Engineer: The target is a Halapricum polyketide cyclase/dehydrase family protein involved in lipid binding or transport.

Target sequence: MFHSEAELTVSVPPRTAFSFVADPYNLVKLIPGLLRVTEVTERSDGTRRGRYEYELAGISLTGAFEDTHHEEPALLVRSLTGAVEGTWRYRFEDAPGGTTITHVAELEFPETVLDRLPELAVQAYVDGEIQTAIATLRAFLNVEQ

Starting antibody Fv, with heavy (HC) and light (LC) chains each numbered sequentially: VH: QVQLQESGPGLVKPSETLSLTCTVSGFSISKSLWHWVRQAPGKGLEWLGVITLEGDTRYNTPFTSRLTISVDTSKNQFSLKLSSVTAADTAVYYCARLAPLGPTHWGQGTLVTVSS VL: EIVLTQSPDFQSVTPKEKVTITCRASQSVSNHLHWYQQKPDQSPKLLIKHASVLVSGIPSRFSGSGSGTDFTLTINSLEAEDAATYYCQQDLEFPYTFGQGTKLEIK

Here is the predicted structure of the unmutated complex.
């Protein structure tokens, strides 16, 4: 189990931040290894599901995702199955002038990754992806300059 | 206010490298993603690619082997290099900030002609 | 790659009339579809984002509608300064793509 966590504050209200992150196509723009999402459907309660194509250090990883918790505008939990297993958790809290977003990843990778890469390298990759996603999210959600 | 300005040679010989720089003022280059778009004379808009501060790039498929986009944070600039140019690369080149929720900003555009 | 096809390519229009321009995507782009205006020798200018959200400072005679694959830009009462080329653009996925453009001229 690989764990990574980061936090940022952005200048939009929680509902706006939640809606942006909840759209899986926006995550493709944030997460360097996430190559595409397909078969995206939205349920009547706003939860989404689909498939992902992810690449880690040249290794192709595919599977399905599904929102397992959707508490607009405060909490989104997106569960991953297939090659990557685990969760992407997003918490949205009011802050002066905007929203504080907490992003937590808890992931397991298949033996095709773990046989080729040391555990420390996989952890560094996950940490780097979270930091890149946070920096990009800050750039997208700080709308008044 | 945020302004983007393209600069570089207006004439490039075939087979050489087209090189342009976009200077950003009124906004830190480290706070956004930066795009290049071009428009051949009398034609439509064509997206070329995008870069983040951390050097992550996405290029339009026909350009993946010829295009390099880079950032110089010390000068608050980002750049385009397109190698092995032909007459088909003659176009107005725009730098742009295409924020999904924020405002968009475009440079004024600069014509680059590829001719012997 | 997502192809955007606009209709018509060209339209000559009378002031104060309603103008409709369509954009069809080769696959669903959800609401990740935007409209630009470009006047001769000028940079593109964003009019509508996310299919239907009017950008601040754009006149209310402009509106957008649609989702998925079929989108419409409407100018409810055309003014002379609206003579321009209009482009739809998707940012659902990379590469970003534009429609081929619709040129509007004033009669």
């Amino acid at each position: 189990m690989f764990h990574s966590e980061a936090e940022l504050t952005v200048s939009v209200p929680p509902r706006t931040a939640f809606s942006f992150v909840a759209d899986p196509y926006n995550l493709v723009k944030l997460i360097p290894g996430l190559l595409r999402v397909t078969e995206v459907t939205e349920r009547s309660d706003g939860t989404r599901r689909g498939r992902y194509e992810y690449e880690l250090a040249g290794i192709s990883l595919t599977g399905a995702f599904e929102d397992t918790h959707h508490e607009e505008p405060a909490l989104l939990v997106r569960s991953l199955t297939g090659a990557v297993e685990g969760t992407w958790r997003y918490r949205f809290e009011d802050a002066p002038g905007g929203t504080t977003i907490t992003h937590v990843a808890e992931l397991e990778f298949p033996e095709t990754v773990l046989d080729r890469l040391p555990e420390l390298a996989v952890q560094a990759y996950v940490d780097g992806e979270i930091q890149t996603a946070i920096a990009t999210l800050r750039a997208f959600l700080n709308v008044e300059q | 206010q945020v302004q983007l300005q393209e600069s570089g040679p207006g004439l490039v010989k075939p087979s050489e490298t087209l090189s342009l720089t976009c200077t950003v003022s009124g906004f830190s280059i480290s706070k956004s993603l930066w795009h290049w778009v071009r428009q051949a004379p009398g034609k439509g808009l064509e997206w070329l690619g995008v870069i983040t501060l951390e050097g992550d790039t996405r290029y339009n498929t026909p350009f993946t082997s010829r295009l390099t986009i880079s950032v110089d944070t010390s000068k608050n600039q980002f750049s385009l290099k397109l190698s092995s140019v032909t007459a088909a690369d003659t176009a107005v080149y725009y730098c742009a900030r295409l924020a999904p929720l924020g405002p968009t900003h475009w440079g004024q555009g600069t014509l680059v002609t590829v001719s012997s | 790659e997502i192809v955007l096809t606009q209709s018509p390519d060209f339209q000559s229009v009378t002031p104060k009339e309603k103008v409709t321009i369509t954009c069809r995507a080769s696959q669903s782009v959800s609401n990740h579809l935007h409209w630009y205006q470009q006047k001769p020798d000028q940079s593109p200018k964003l009019l509508i984002k996310h299919a239907s959200v009017l950008v601040s400072g754009i006149p209310s005679r402009f509106s957008g509608s649609g989702s998925g694959t079929d989108f419409t830009l409407t100018i409810n009462s055309l003014e002379a300064e609206d003579a321009a080329t209009y482009y739809c653009q998707q940012d659902l996925e990379f590469p970003y793509t534009f429609g081929q453009g619709t040129k509007l001229e004033i009669k």

Analyst: Structures and binding outcomes here are computed rather than measured, with each verdict resting on a predicted interface.

Engineer: HC Phe27, in CDR-H1, only grazes target Gln145. Is the HC F27L variant predicted to hold onto the target as well as before?

Analyst: Yes, about as well. Leucine sits more snugly against Gln145, but brings no advantage, so the starting design remains the template.

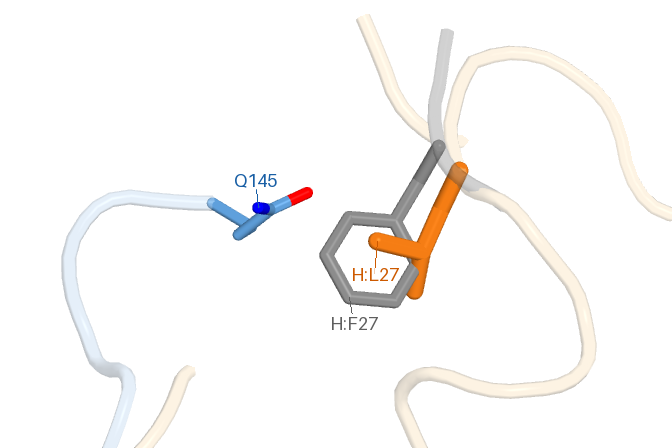
HC F27L beside target Gln145, with the old side chain gray, the new one orange and target residues blue. In every panel, a dashed line is a polar contact in that particular model; a bond that most other predictions lack is treated as absent in the text.

Engineer: HC Lys31, in the same loop, brushes target Ala139. Does the modelled antibody bind better with HC K31N?

Analyst: Yes, better, and this becomes the template. Asparagine lightly touches Arg138 and Ala139 on a target helix, while HC Pro103 gains contact with target Glu144. Removing a positive charge near Arg138 may be what helps.

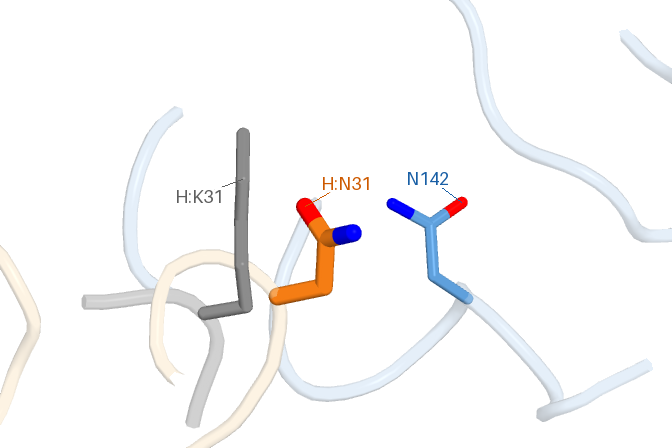
HC K31N, shown with target Asn142.

Engineer: HC Pro103, in CDR-H3, now rests against target Glu144. Does HC P103R compromise predicted recognition?

Analyst: Yes, it comes out worse, so proline stays. Arginine keeps the contact and adds a salt bridge to Glu144, so the contacts don't explain the loss. An ion pair may not repay the cost of desolvating and ordering a long side chain.

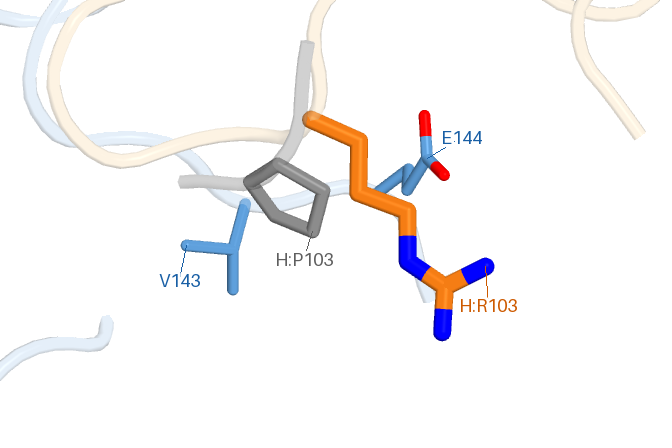
HC P103R with target Val143 and Glu144.

Engineer: HC T52Y+P103Y replaces that same proline along with CDR-H2 Thr52, which skims target Thr136. Does it leave computed affinity unchanged?

Analyst: No, predicted affinity increases, and both edits enter the template. HC Tyr52 hydrogen-bonds to the backbone of target Lys29 and lies against target Pro32, while HC Tyr103 meets target Val143. Aromatic rings plausibly suit these nonpolar neighbors, but the gain belongs to the pair of edits.

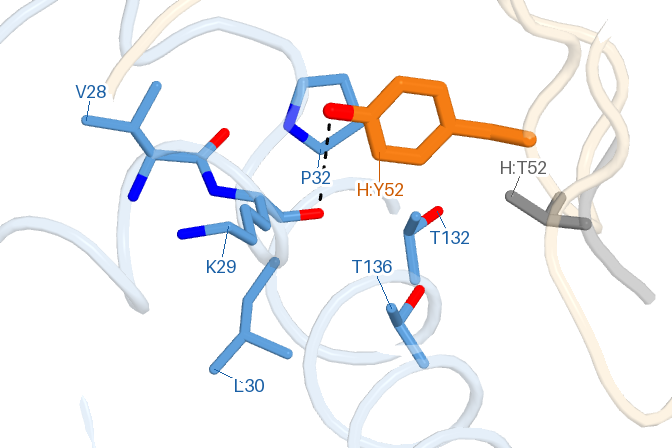
HC T52Y among target Val28, Lys29, Leu30, Pro32, Thr132 and Thr136.

Engineer: Tell me whether HC Y103R, replacing the ring against target Val143, improves predicted affinity.

Analyst: No, it is about steady, and the template keeps tyrosine. Arginine makes only a glancing contact with target Glu144. The Val143 contact therefore looks dispensable, at least with HC Tyr52 present.

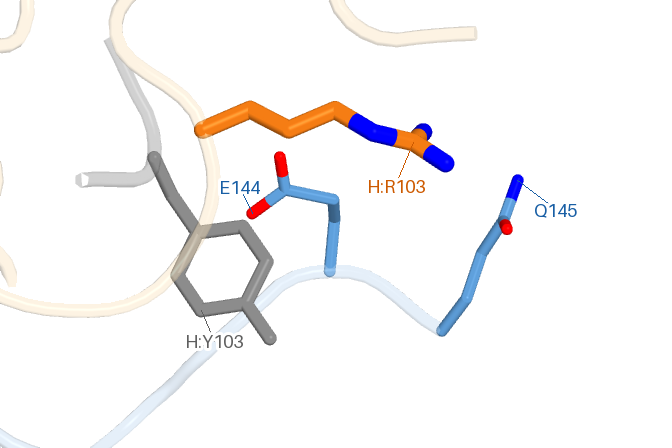
HC Y103R near target Glu144 and Gln145, with the old binder laid onto the new pose.

Engineer: HC Tyr52 engages the target's Lys29 backbone and Pro32. Does the HC Y52G variant still hold on as well in the prediction?

Analyst: Yes, about as well, although glycine makes no stable contact with the target. The contacts don't explain this tolerance. Each of the added tyrosines seems replaceable while the other remains, so neither can claim the earlier gain alone. The template keeps both.

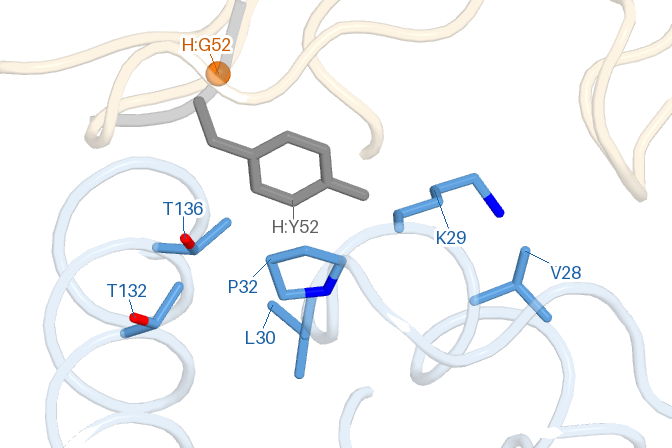
HC Y52G with target Val28, Lys29, Leu30, Pro32, Thr132 and Thr136.

Engineer: HC Arg58, in CDR-H2, hydrogen-bonds to the backbone of target Pro32, and HC Tyr103 touches target Val143. Is predicted binding better with HC R58L+Y103F?

Analyst: No, far worse, and the template stands. HC Leu58 only grazes target Leu35 and HC Phe103 has no lasting contact, though HC Leu98 now meets target Phe140. Since position 103 tolerates arginine in this template, the lost backbone hydrogen bond is the likelier cause, but neither edit is isolated.

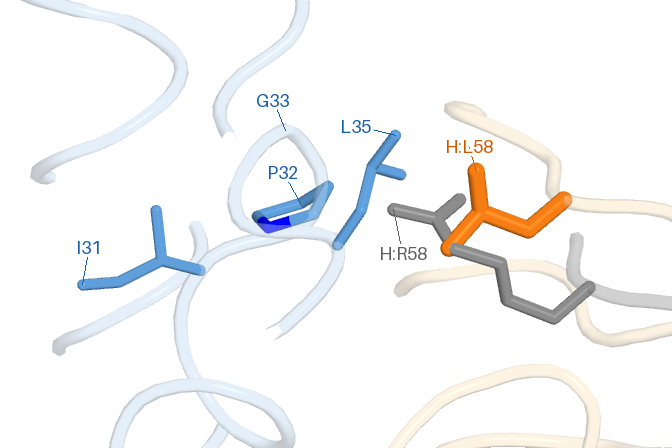
HC R58L with target Ile31, Pro32, Gly33 and Leu35.

Engineer: HC S32M+R58M changes that hydrogen-bonding arginine together with CDR-H1 Ser32, which brushes target Ala139. Does it compromise modelled recognition?

Analyst: Yes, severely, so neither edit is kept. HC Met32 presses against target Ala139 and Asn142, while HC Met58 finds no steady partner. Methionine cannot replace arginine as a hydrogen-bond donor, but extra bulk at HC position 32 could also be responsible.

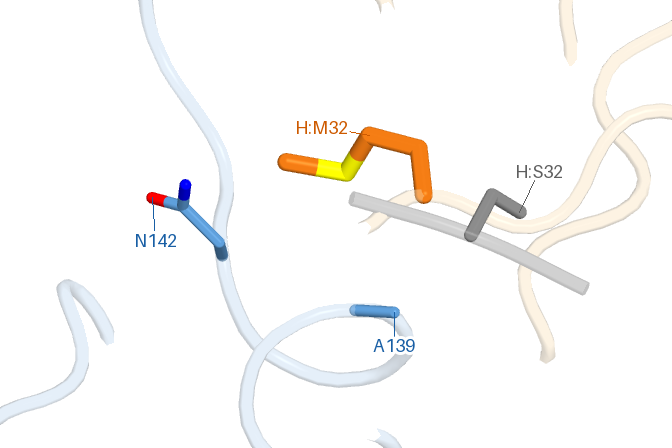
HC S32M beside target Ala139 and Asn142.

Engineer: HC S32F+Y52E replaces the serine near target Ala139 and the tyrosine at target Lys29 and Pro32. Does it leave predicted affinity intact?

Analyst: No, it drops sharply, and the template is unchanged. The variant cannot be placed reliably on the target, so its contacts are unknown. Because HC position 52 tolerates glycine, the bulky phenylalanine is a suspect, though a glutamate near backbone carbonyls could carry its own penalty.

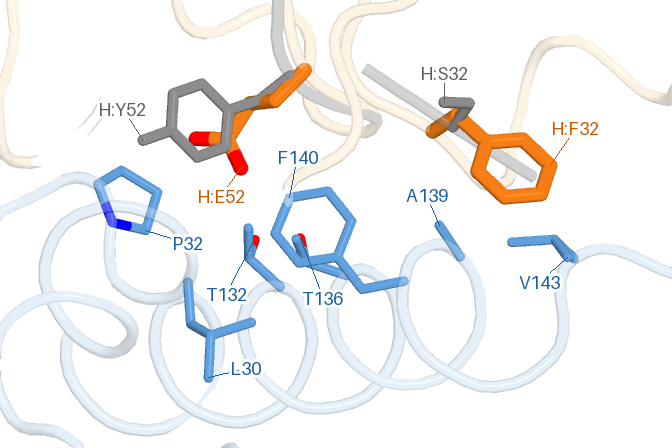
HC S32F+Y52E laid onto the earlier design's pose, with target Leu30, Pro32, Thr132, Thr136, Ala139, Phe140 and Val143.

Engineer: Tell me whether HC S32R alone, at that light contact with target Ala139, improves computed affinity.

Analyst: No, it falls steeply, so serine stays. Again the binder's placement is uncertain, but here a single edit accounts for the loss. Methionine, phenylalanine and arginine all appear in much poorer variants, which suggests there is little room at this position.

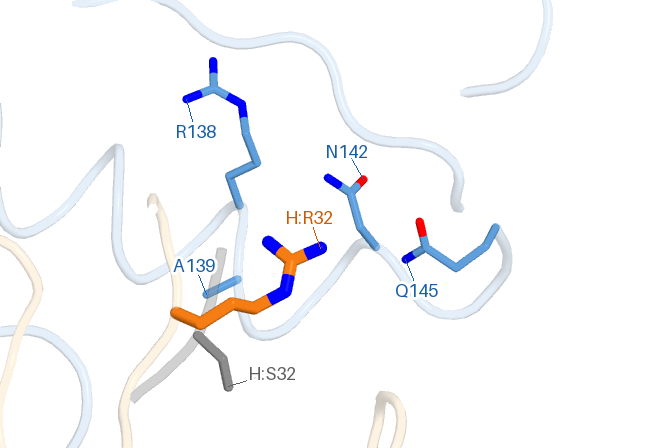
HC S32R with target Arg138, Ala139, Asn142 and Gln145.

Engineer: HC Leu53, in CDR-H2, leans on Ala135 in a target helix. Is the HC L53A variant expected to hold on as well as before?

Analyst: Yes, about as well. Alanine no longer keeps contact with the target, so this small hydrophobic patch probably contributes little. The template retains leucine.

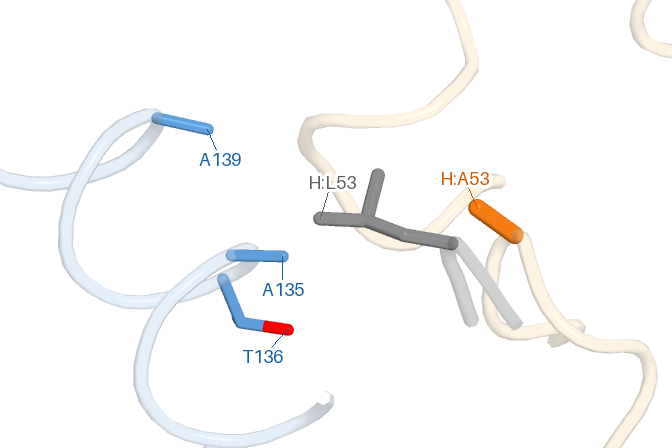
HC L53A with target Ala135, Thr136 and Ala139.

Engineer: HC Gly102, in CDR-H3, has no consistent contact with the target. Does the modelled antibody bind better with HC G102D?

Analyst: Yes, far better, and this becomes the template. Aspartate has no consistent target contact either, so direct contacts don't explain the gain. It might restrict a flexible loop or alter longer-range electrostatics, but both ideas are conjecture.

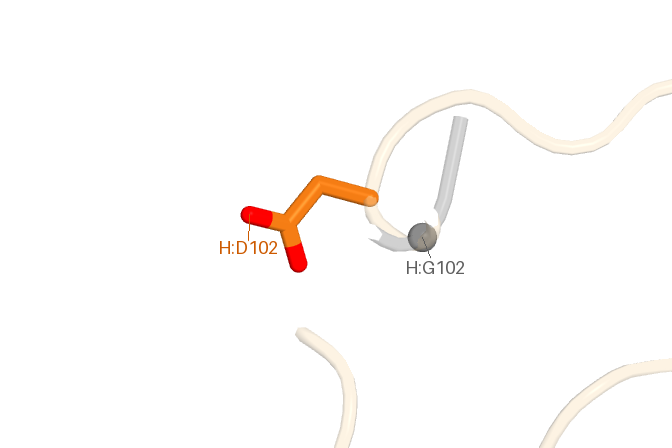
HC G102D, with no target residue close enough to be drawn.

Engineer: LC Leu92, in CDR-L3, nestles against Tyr25 on a target helix. Does LC L92Y compromise predicted recognition?

Analyst: Yes, greatly, so leucine stays. The new tyrosine still lies against target Tyr25 and even hydrogen-bonds to it, leaving no obvious cause among the contacts. Perhaps the larger, more polar side chain fits this spot less comfortably.

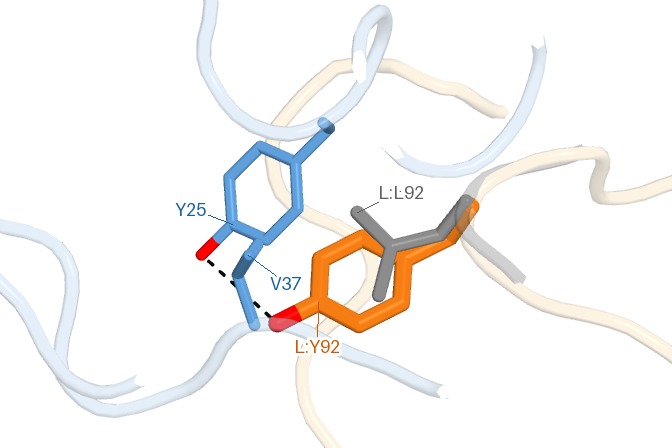
LC L92Y with target Tyr25 and Val37.

Engineer: HC Asp56, in CDR-H2, sits against Pro32 in a target loop. Does HC D56M leave computed affinity intact?

Analyst: No, predicted affinity drops, and aspartate stays. Methionine still touches Pro32, but the binder shifts. HC Leu101 reaches target Phe20 and HC His105 hydrogen-bonds to target Glu144, while HC Tyr103 leaves target Val143. The short, charged aspartate may support a more favorable overall orientation.

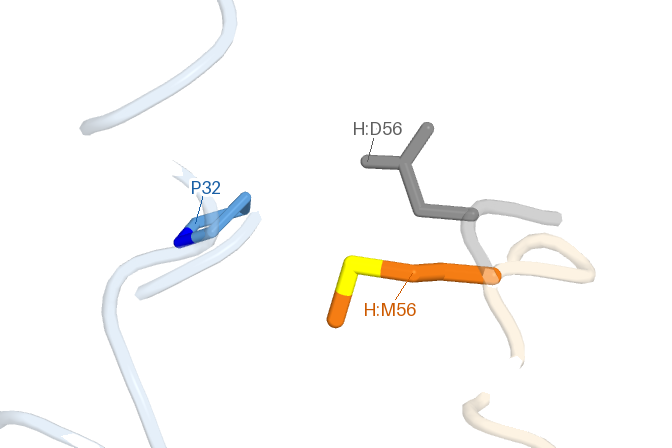
HC D56M beside target Pro32.

Engineer: Which design is best overall?

Analyst: The template carrying HC K31N+T52Y+G102D+P103Y. It is predicted to bind far better than the start, and its interface is modelled with confidence.

Its sequence: VH: QVQLQESGPGLVKPSETLSLTCTVSGFSISNSLWHWVRQAPGKGLEWLGVIYLEGDTRYNTPFTSRLTISVDTSKNQFSLKLSSVTAADTAVYYCARLAPLDYTHWGQGTLVTVSS VL: EIVLTQSPDFQSVTPKEKVTITCRASQSVSNHLHWYQQKPDQSPKLLIKHASVLVSGIPSRFSGSGSGTDFTLTINSLEAEDAATYYCQQDLEFPYTFGQGTKLEIK

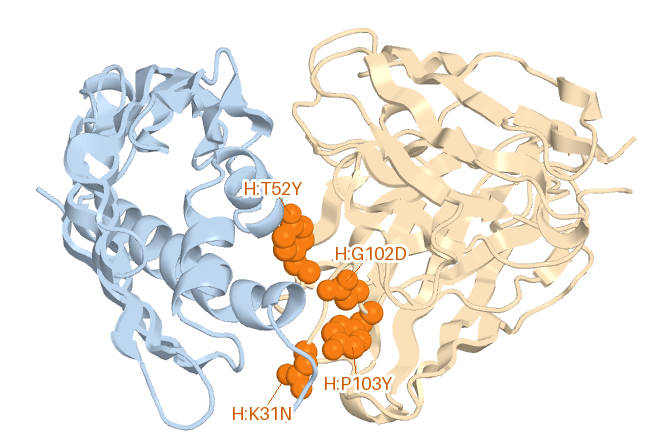
The whole final complex, with the target pale blue, the binder pale orange and side chains that differ from the start as orange spheres.

Engineer: What does this target want from a binder?

Analyst: The predictions favor nonpolar cover for the aromatic residues on its helices. HC Leu33, Ala99 and Pro100 gather around target Phe140, while LC Ser30, His32 and Leu92 flank target Tyr25. Polar contacts lie alongside: LC His32 hydrogen-bonds to target Asp23 and Lys29, the LC Asp91 backbone to target Lys29, and HC Asn31 to target Glu144, while LC Glu93 forms a salt bridge with target Arg36. Most of these positions are never varied, so their importance is inferred from the structure.

Among the edited positions, the predictions favor aspartate at HC 102, asparagine at HC 31, a small serine at HC 32 and leucine at LC 92. Near target Pro32, they favor HC Asp56 and probably the hydrogen-bond donor HC Arg58. Tyrosines at HC 52 and 103 help when introduced together, though each tolerates a replacement, as do HC 27 and 53.

They argue against bulk at HC 32, tyrosine at LC 92, methionine at HC 56 and probably nonpolar residues at HC 58. They also caution against choosing an edit just because it adds a salt bridge or hydrogen bond, since the largest predicted gain comes from a loop residue with no stable contact with the target.